# Fitting an antibody Fv to a DUF2513 domain-containing protein

The site on this bacterial DUF2513 domain-containing protein posed a mixed chemical problem. Basic and acidic side chains lay among hydrophobic ones on loops and helices, so an antibody had to cover nonpolar surface without burying charges unpaired. Structures and changes in binding were all computed, not measured.

Target: MKRDMDLIRAMVIALENSHLNGLPDVDKAEFNYHAQLLIEAGLAEGALAPAQRGIPTAALLWRLTWLGHDFADAIRNDTIWNSAKEKVIKPSASWTFGVLLDFLKLEIRRHIPGLE

Starting antibody: VH: EVQLVESGGGLVQPGGSLRLSCAASGFTVSDDWMNWVRQAPGKGLEWVGEIKDKFDGGTTHYAESVKGRFTISRDDSKNSLYLQMNSLKTEDTAVYYCAREPGDYRRGTDDELFKAPWGQGTTVTVSS VL: DIVMTQTPLSLSVTPGQPASISCKSSQSLRTFSGINKLNWVLQKPGQSPQRLIYEATNRDSGVPDRFSGSGSGTDFTLKISRVEAEDVGVYYCMQYYIDWTFGQGTKLEIK

Predicted complex (target, then binder):
């Protein structure tokens, strides 16, 4: 299953306000796979049931980490998020989570009124 | 031009081993997910396994019928994909194809790089 | 595993007439972003498979406009508006949501 960064964004925002064991209208396999990715990236804390075919059979996320909260704050603006997708989040591009986060911090600065 | 060429097929006895090769050109094989697919004589297409791109850690998954007997690997210096087949059975007799799964970001940007080629196939016959 | 079921398994069509092939999956192939992870693949006699339709509805480069894909979620259809002699072969639906799974194939022949 390929990762969907729009789903990552939706899960991070939802996790700010509650524990997650799924999202409305999101397939369980898709949710569980992306929950594994959030834990691996250090964005969230939770528990995973044993995987089948590389996909956890169950997942529960109970909170964002500090890094997860920083990520949530950065990606909440649609303009900044769309810029990050276009410029950094290409599949198989030479991007890491650290590079993405640094880019998001720069994009926030560029959108501060009066800094032109 | 984006292309795949399989080789290494042949006649082998049950319990034997064989290594298939898939040479890629026109793209970097480690940048995409790659798949092996087989077709038994007069039968449909059957997925054998995958290897993920290097950014997903190059992990592999296999069909239940071949798990534990077949191993997919990649050599980035040769831009090539391999299928190591061990403990071969007569049921493994098929034409074997390698096939590319291009990254979603290539959609609409470059028609050549968004191609999902299949090789011409290489024949494996497992018979005593 | 995701099971793919094609109907019919065989078609015999008069040239110039339409053809329609149905494909059903045992679970939804639609991602969070609304992309259906389904391809249609053609294997002409003596040739390797080739992708015709990607993401359920998009024609691949060089595929004639008489081919069209439709459907979403679990139910998909490939249509050929006017069958030509060069369209002979076996048509497979293929999911790529979790690994790959093929339908049984539909053999298209000319009457």
């Amino acid at each position: 299953m390929k990762r969907d960064m729009d789903l990552i964004r939706a899960m991070v925002i939802a996790l700010e306000n509650s524990h997650l064991n799924g999202l409305p209208d999101v397939d369980k396999a898709e949710f569980n796979y992306h929950a594994q990715l959030l834990i691996e990236a250090g964005l969230a804390e939770g528990a995973l049931a044993p995987a089948q075919r590389g996909i956890p059979t169950a997942a529960l996320l109970w909170r964002l980490t500090w890094l997860g909260h920083d990520f949530a704050d950065a990606i909440r603006n649609d303009t900044i998020w769309n810029s990050a997708k276009e410029k950094v989040i290409k599949p198989s591009a030479s991007w890491t989570f650290g590079v993405l986060l640094d880019f998001l911090k720069l994009e926030i600065r560029r959108h501060i009124p009066g800094l032109e | 031009e984006v292309q795949l060429v399989e080789s290494g097929g042949g006649l082998v006895q049950p319990g034997g081993s064989l290594r298939l090769s898939c040479a890629a050109s026109g793209f970097t094989v480690s940048d995409d997910w790659m798949n092996w697919v087989r077709q038994a004589p007069g039968k449909g297409l059957e997925w054998v396994g995958e290897i993920k791109d290097k950014f997903d850690g190059g992990t592999t998954h296999y069909a239940e019928s071949v798990k534990g007997r077949f191993t997919i690997s990649r050599d980035d210096s040769k831009n090539s994909l391999y299928l190591q087949m061990n403990s071969l059975k007569t049921e493994d007799t098929a034409v074997y194809y390698c096939a590319r799964e291009p990254g979603d970001y290539r959609r609409g940007t470059d028609d050549e790089l968004f191609k999902a080629p299949w090789g011409q196939g290489t024949t494996v016959t497992v018979s005593s | 595993d995701i099971v793919m079921t094609q109907t019919p398994l065989s078609l015999s069509v008069t040239p110039g007439q339409p053809a329609s092939i149905s494909c059903k999956s045992s679970q939804s192939l639609r991602t969070f972003s609304g992309i259906n992870k389904l391809n249609w693949v053609l294997q002409k006699p003596g040739q390797s498979p080739q992708r015709l339709i990607y993401e359920a509805t998009n024609r691949d480069s060089g595929v004639p406009d008489r081919f069209s894909g439709s459907g979403s979620g679990t139910d998909f259809t490939l249509k050929i508006s006017r069958v030509e002699a060069e369209d002979v072969g076996v048509y497979y639906c293929m999911q790529y949501y979790i690994d790959w799974t093929f339908g049984q194939g539909t053999k298209l022949e000319i009457k």

Numbering ran sequentially along each chain. Initially, the heavy chain met target Met1, Lys2, Arg53, Lys90, Ala93 and Ser94. The light chain shared target Met1 and Arg53 and covered a patch around target Leu7 and Val26. Each variant was made from, and compared with, the best design so far, called the reference.

## Heavy Gly103Asp

Heavy Gly103Asp, in CDR-H3, left predicted affinity about the same. Glycine had only grazed target Lys2, whereas aspartate formed a salt bridge with it. Heavy Glu101 lost its own bridge to that lysine, so one acid probably just replaced another. The substitution was not kept.

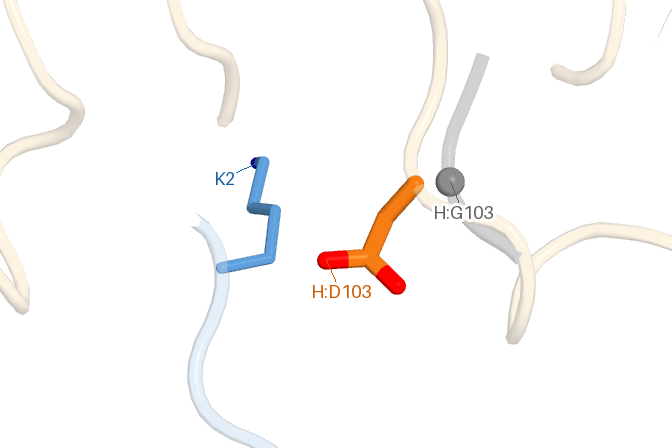
Heavy Gly103Asp beside target Lys2, with the old side chain gray, the new one orange and the target blue. These views use one predicted model apiece and draw its polar contacts as dashes; the discussion ignores those that don't recur across predictions.

## Heavy Phe55Ala, light Phe32Thr and light Ser33Pro

Combining heavy Phe55Ala in CDR-H2 with light Phe32Thr and Ser33Pro in CDR-L1 decreased predicted affinity sharply. Heavy Phe55 had rested against target Ala93 and Ser94, light Phe32 had covered target Asp6, Leu7, Ala10 and Val26, and light Ser33 had hydrogen-bonded to target Asp4. The variant could not be placed reliably. Lost rings and proline's inability to donate a hydrogen bond were plausible but inseparable causes.

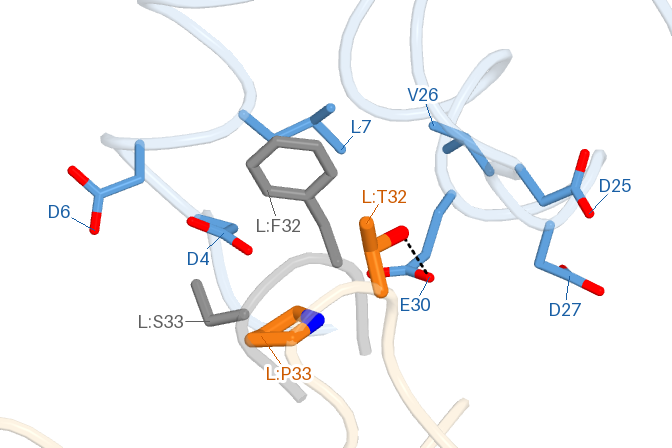
Light Phe32Thr and Ser33Pro near target Asp4, Asp6, Leu7, Val26 and Glu30.

## Heavy Asp53Leu, light Phe32Leu and light Asp99Pro

Heavy Asp53Leu in CDR-H2, light Phe32Leu in CDR-L1 and light Asp99Pro in CDR-L3 together caused a large decrease in predicted affinity. Heavy Asp53 had lacked a consistent partner, but light Asp99 had paired with target Arg53. Removing that charge and the light Phe32 ring may both have mattered, although no dependable complex emerged to inspect.

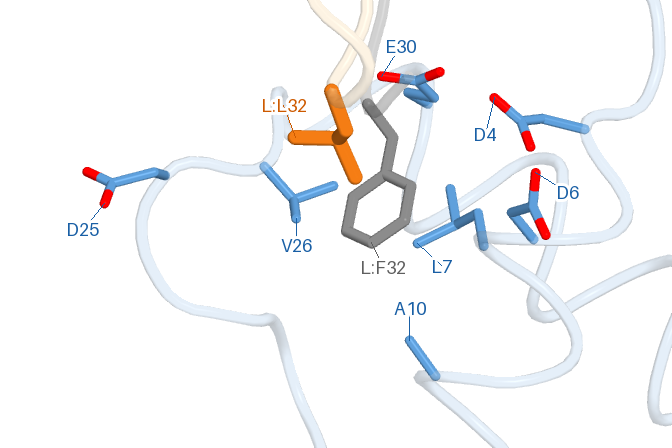
Light Phe32Leu, overlaid on the reference pose, near target Asp6, Leu7, Ala10 and Val26.

## Heavy Asp56Leu

With heavy Asp56Leu alone, in CDR-H2, predicted affinity decreased greatly. Aspartate had made only marginal contact with target Arg3, and the variant's placement was uncertain, so contacts did not explain the size of the loss. An acid near that arginine may have supplied longer-range attraction.

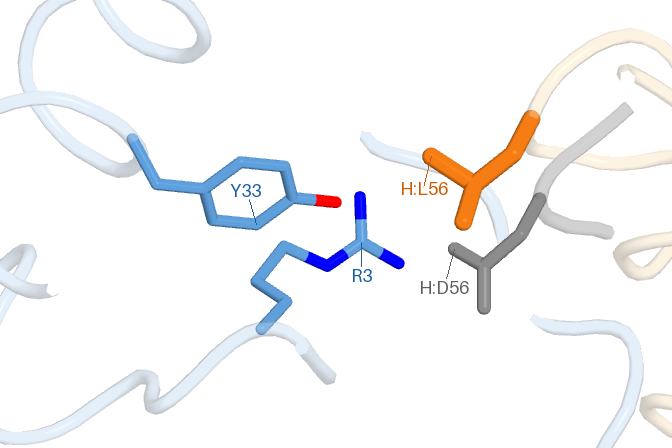
Heavy Asp56Leu with target Arg3 and Tyr33.

## Heavy Asp56Tyr

Heavy Asp56Tyr, at the same position, decreased predicted affinity. Yet tyrosine reached farther than aspartate, lying against target Lys2 and Arg3 and hydrogen-bonding to the arginine's backbone and side chain. These contacts perhaps repaid only part of the cost of losing the negative charge.

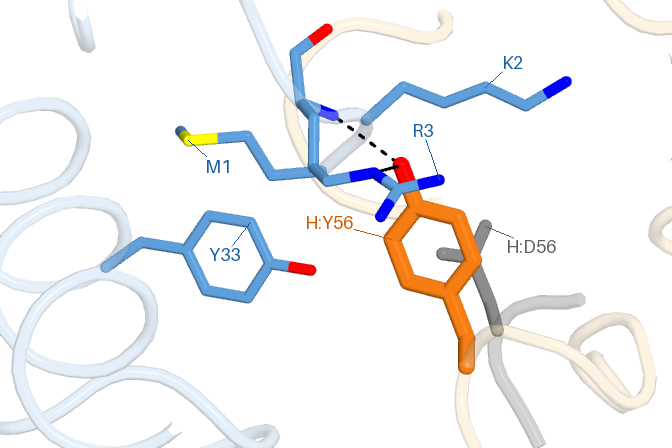
Heavy Asp56Tyr with target Met1, Lys2, Arg3 and Tyr33.

## Heavy Asp53His, Pro102Thr and Tyr105Phe

Heavy Asp53His in CDR-H2, joined by heavy Pro102Thr and Tyr105Phe in CDR-H3, decreased predicted affinity steeply. Of the original residues, only heavy Tyr105 had made substantial contact, with target Lys90, while heavy Pro102 had brushed target Lys2. Altered loop shape was a possible cause, since proline restricts the backbone, but there was no trustworthy pose to confirm it.

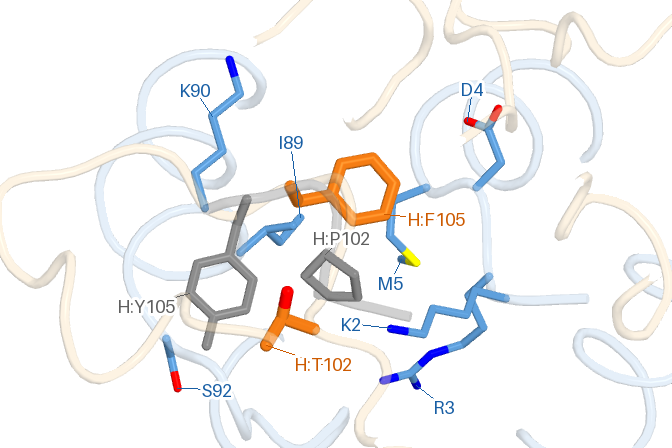
Heavy Tyr105Phe and Pro102Thr near target Lys2, Arg3, Ile89 and Lys90.

## Light Phe32Trp

Enlarging the CDR-L1 ring through light Phe32Trp decreased predicted affinity. Like phenylalanine, tryptophan covered target Asp6, Leu7, Ala10 and Val26, and its backbone hydrogen-bonded to target Glu30. The unchanged contacts offered no explanation, though the bulkier ring may have fitted less comfortably.

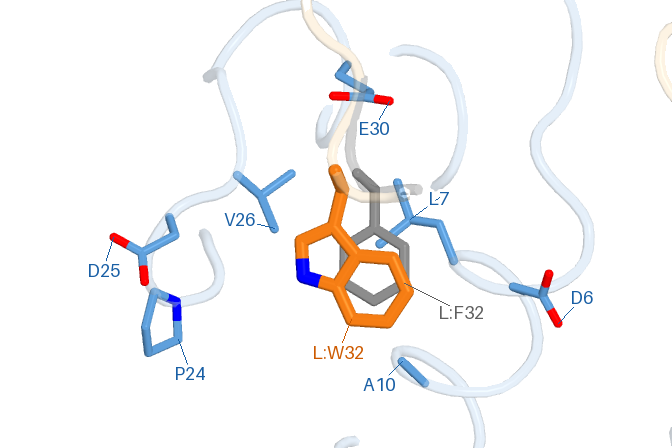
Light Phe32Trp among target Asp6, Leu7, Ala10, Val26 and Glu30.

## Light Thr31Val, Phe32Leu and Tyr97Ala

Light Thr31Val and Phe32Leu in CDR-L1, with light Tyr97Ala in CDR-L3, greatly decreased predicted affinity. Light Thr31 had been peripheral, but light Tyr97 had lain against target Met1 and Asp27 and hydrogen-bonded to target Asp27 and Glu30. Alanine offered neither ring nor hydroxyl. Still, with simultaneous changes and no reliable pose, no single substitution could be blamed.

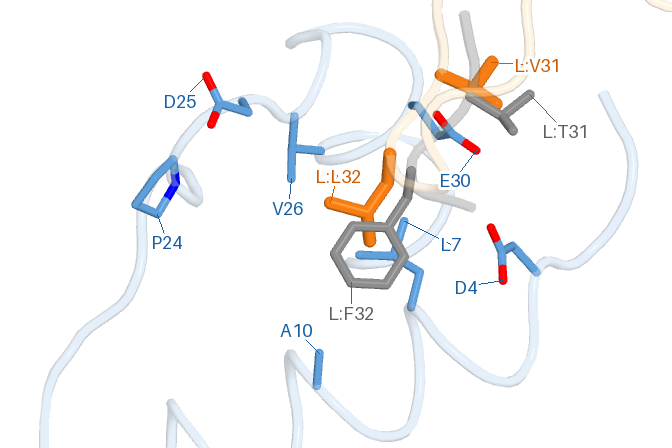
Light Phe32Leu and Thr31Val near target Asp4, Leu7, Val26 and Glu30.

## Light Ile98Phe

Light Ile98Phe, in CDR-L3, produced a large decrease in predicted affinity. Isoleucine had nestled against target Met1 and Ile55, whereas the variant found no convincing placement. Both side chains are hydrophobic, which suggested that shape or size mattered here.

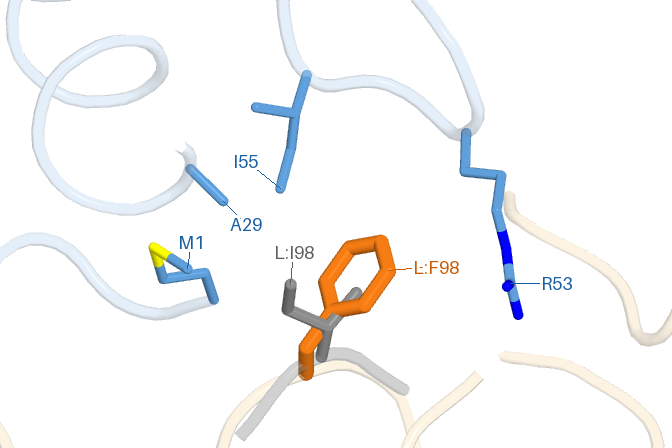
Light Ile98Phe with target Met1, Ala29, Arg53 and Ile55.

## Heavy Trp33Ile

After heavy Trp33Ile, in CDR-H1, predicted affinity decreased. Tryptophan had covered target Met1 and Lys2, but isoleucine scarcely reached the lysine, whose salt bridge shifted from heavy Glu101 to heavy Asp53. A new hydrogen bond from heavy Lys52 to the target Met1 backbone apparently could not make up for the missing aromatic surface.

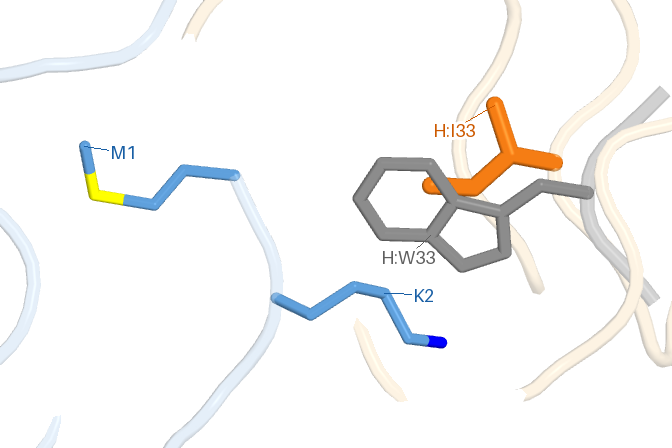
Heavy Trp33Ile beside target Met1 and Lys2.

## Heavy Tyr105Glu

Heavy Tyr105Glu, in CDR-H3, left predicted affinity essentially unchanged. Glutamate leaned on target Lys90 as tyrosine had, without forming a salt bridge. Heavy Phe55 gained contact with target Thr96, while heavy Glu101 lost its bridge to target Lys2. The starting design remained the reference.

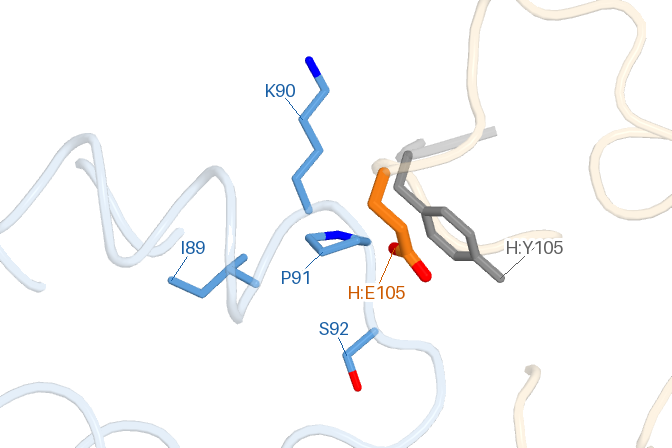
Heavy Tyr105Glu with target Ile89, Lys90, Pro91 and Ser92.

## Heavy Tyr105His

Heavy Tyr105His increased predicted affinity, and this variant became the reference. The residue exchanged packing against target Lys90 for a hydrogen bond from its own backbone to target Trp95. Heavy Lys52 gained a hydrogen bond to target Tyr33, and heavy Asp104 met target Arg3 and bonded to its backbone, while heavy Phe55 left target Ala93. The benefit may therefore have come from the loops settling differently.

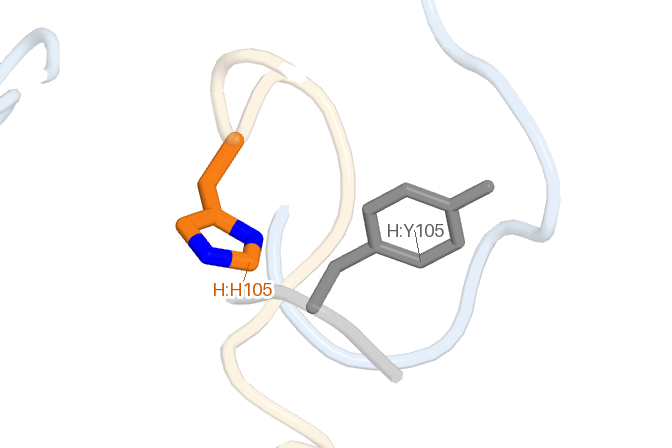
Heavy Tyr105His, with the old binder overlaid on the new pose and no target residue near enough to draw.

## Heavy Phe55Leu, heavy Asp56Glu and light Lys37Tyr

Adding heavy Phe55Leu and Asp56Glu in CDR-H2 and light Lys37Tyr in CDR-L1 increased predicted affinity, and all were carried forward. The replaced residues had made little or no target contact in the reference. Now heavy Leu55 lay against target Arg3 and Trp95, and light Tyr37 against target Lys2. Heavy Glu56 formed a salt bridge with target Arg3, hydrogen-bonded to target Tyr33 and touched target Leu37.

Nearby, heavy Asp53 paired with target Arg3, heavy Asp104 left that arginine to pair with target Lys2, and light Tyr96 also met the lysine. A longer acid and the removal of a positive charge near target Lys2 both made chemical sense, but neither was tested alone.

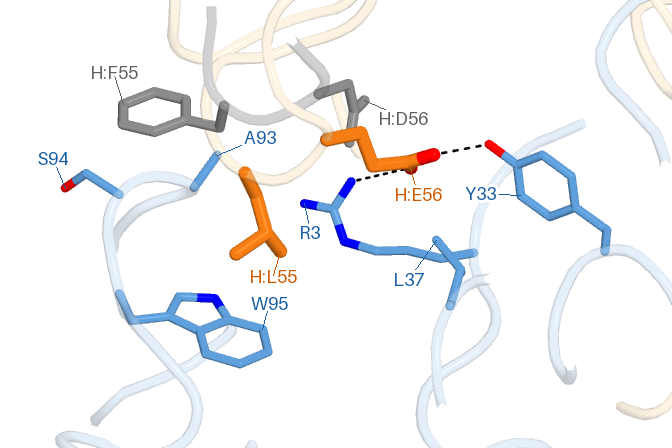
Heavy Phe55Leu and Asp56Glu near target Arg3, Tyr33, Leu37 and Trp95.

## Heavy Glu101Asp

Shortening a CDR-H3 acid through heavy Glu101Asp made no clear difference to predicted affinity. Aspartate retained the salt bridge with target Lys2 but lost glutamate's packing against it, suggesting that this packing contributed little. The reference kept glutamate.

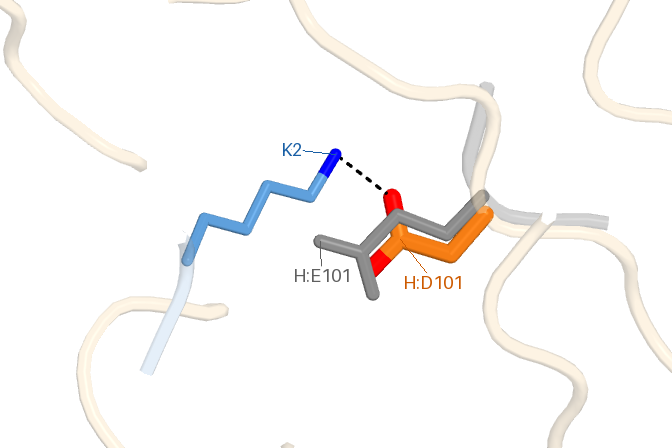
Heavy Glu101Asp beside target Lys2.

## Heavy Trp33Tyr

With heavy Trp33Tyr, in CDR-H1, predicted affinity increased, and the substitution was kept. Tyrosine gave up target Met1, stayed against target Lys2 and added a hydrogen bond to the target Arg3 backbone. Heavy Lys52 bonded to the target Met1 backbone, and heavy Glu56 gained packing against target Arg3. Unlike isoleucine in the earlier background, tyrosine preserved an aromatic face and offered a hydroxyl, which plausibly explained the difference.

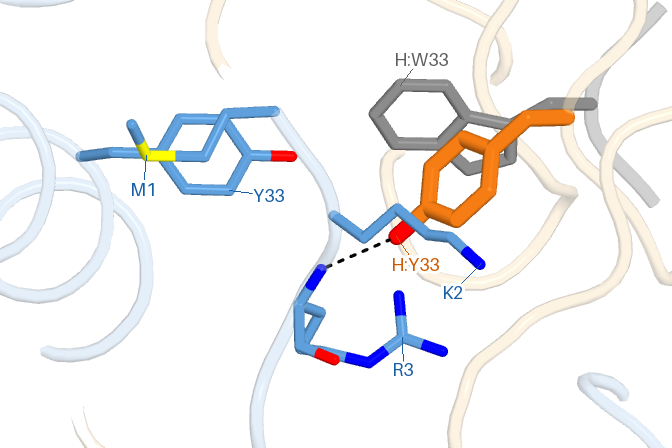
Heavy Trp33Tyr with target Met1, Lys2, Arg3 and Tyr33.

## The design with heavy Trp33Tyr, Phe55Leu, Asp56Glu, Tyr105His and light Lys37Tyr

This last reference was the best overall, with a confidently modelled interface and a large increase in predicted affinity over the start. Its heavy His105 lay against target Ile89 and Lys90, no longer bonded to target Trp95.

Final antibody: VH: EVQLVESGGGLVQPGGSLRLSCAASGFTVSDDYMNWVRQAPGKGLEWVGEIKDKLEGGTTHYAESVKGRFTISRDDSKNSLYLQMNSLKTEDTAVYYCAREPGDHRRGTDDELFKAPWGQGTTVTVSS VL: DIVMTQTPLSLSVTPGQPASISCKSSQSLRTFSGINYLNWVLQKPGQSPQRLIYEATNRDSGVPDRFSGSGSGTDFTLKISRVEAEDVGVYYCMQYYIDWTFGQGTKLEIK

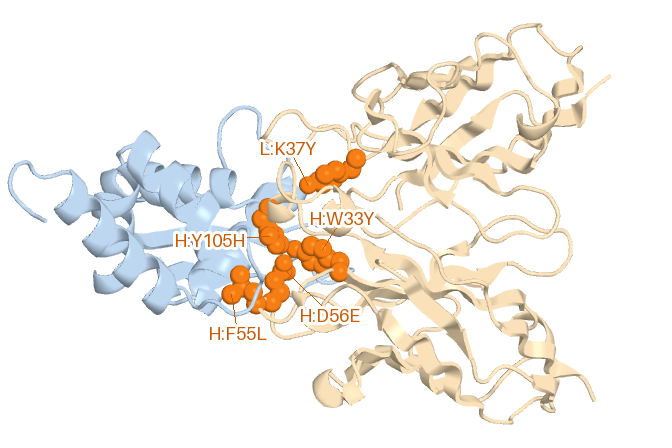
The final complex, with the target pale blue, the antibody pale orange and substituted side chains as orange spheres.

## What the predictions favored

The predictions favored surrounding the target's basic N-terminus with acids for its charges and rings or aliphatic groups for its carbon chains. Heavy Glu101, Asp104 and Tyr33, with light Tyr37 and Tyr96, enclosed target Lys2. Heavy Asp53, Glu56 and Leu55 engaged target Arg3. Either acid served at heavy position 101, while tyrosine did best at heavy 33 and histidine at heavy 105.

On the light chain, they favored keeping Phe32 on the target Leu7 and Val26 patch and Ile98 against target Met1 and Ile55. Light Ser33, Tyr97 and Asp99 supplied polar partners for target Asp4, Asp27 and Arg53, respectively, although none was changed alone. The predictions argued against bulkier residues at light 32 or 98, removing the ring at heavy 33, and losing the acid at heavy 56, even when the replacement added contacts.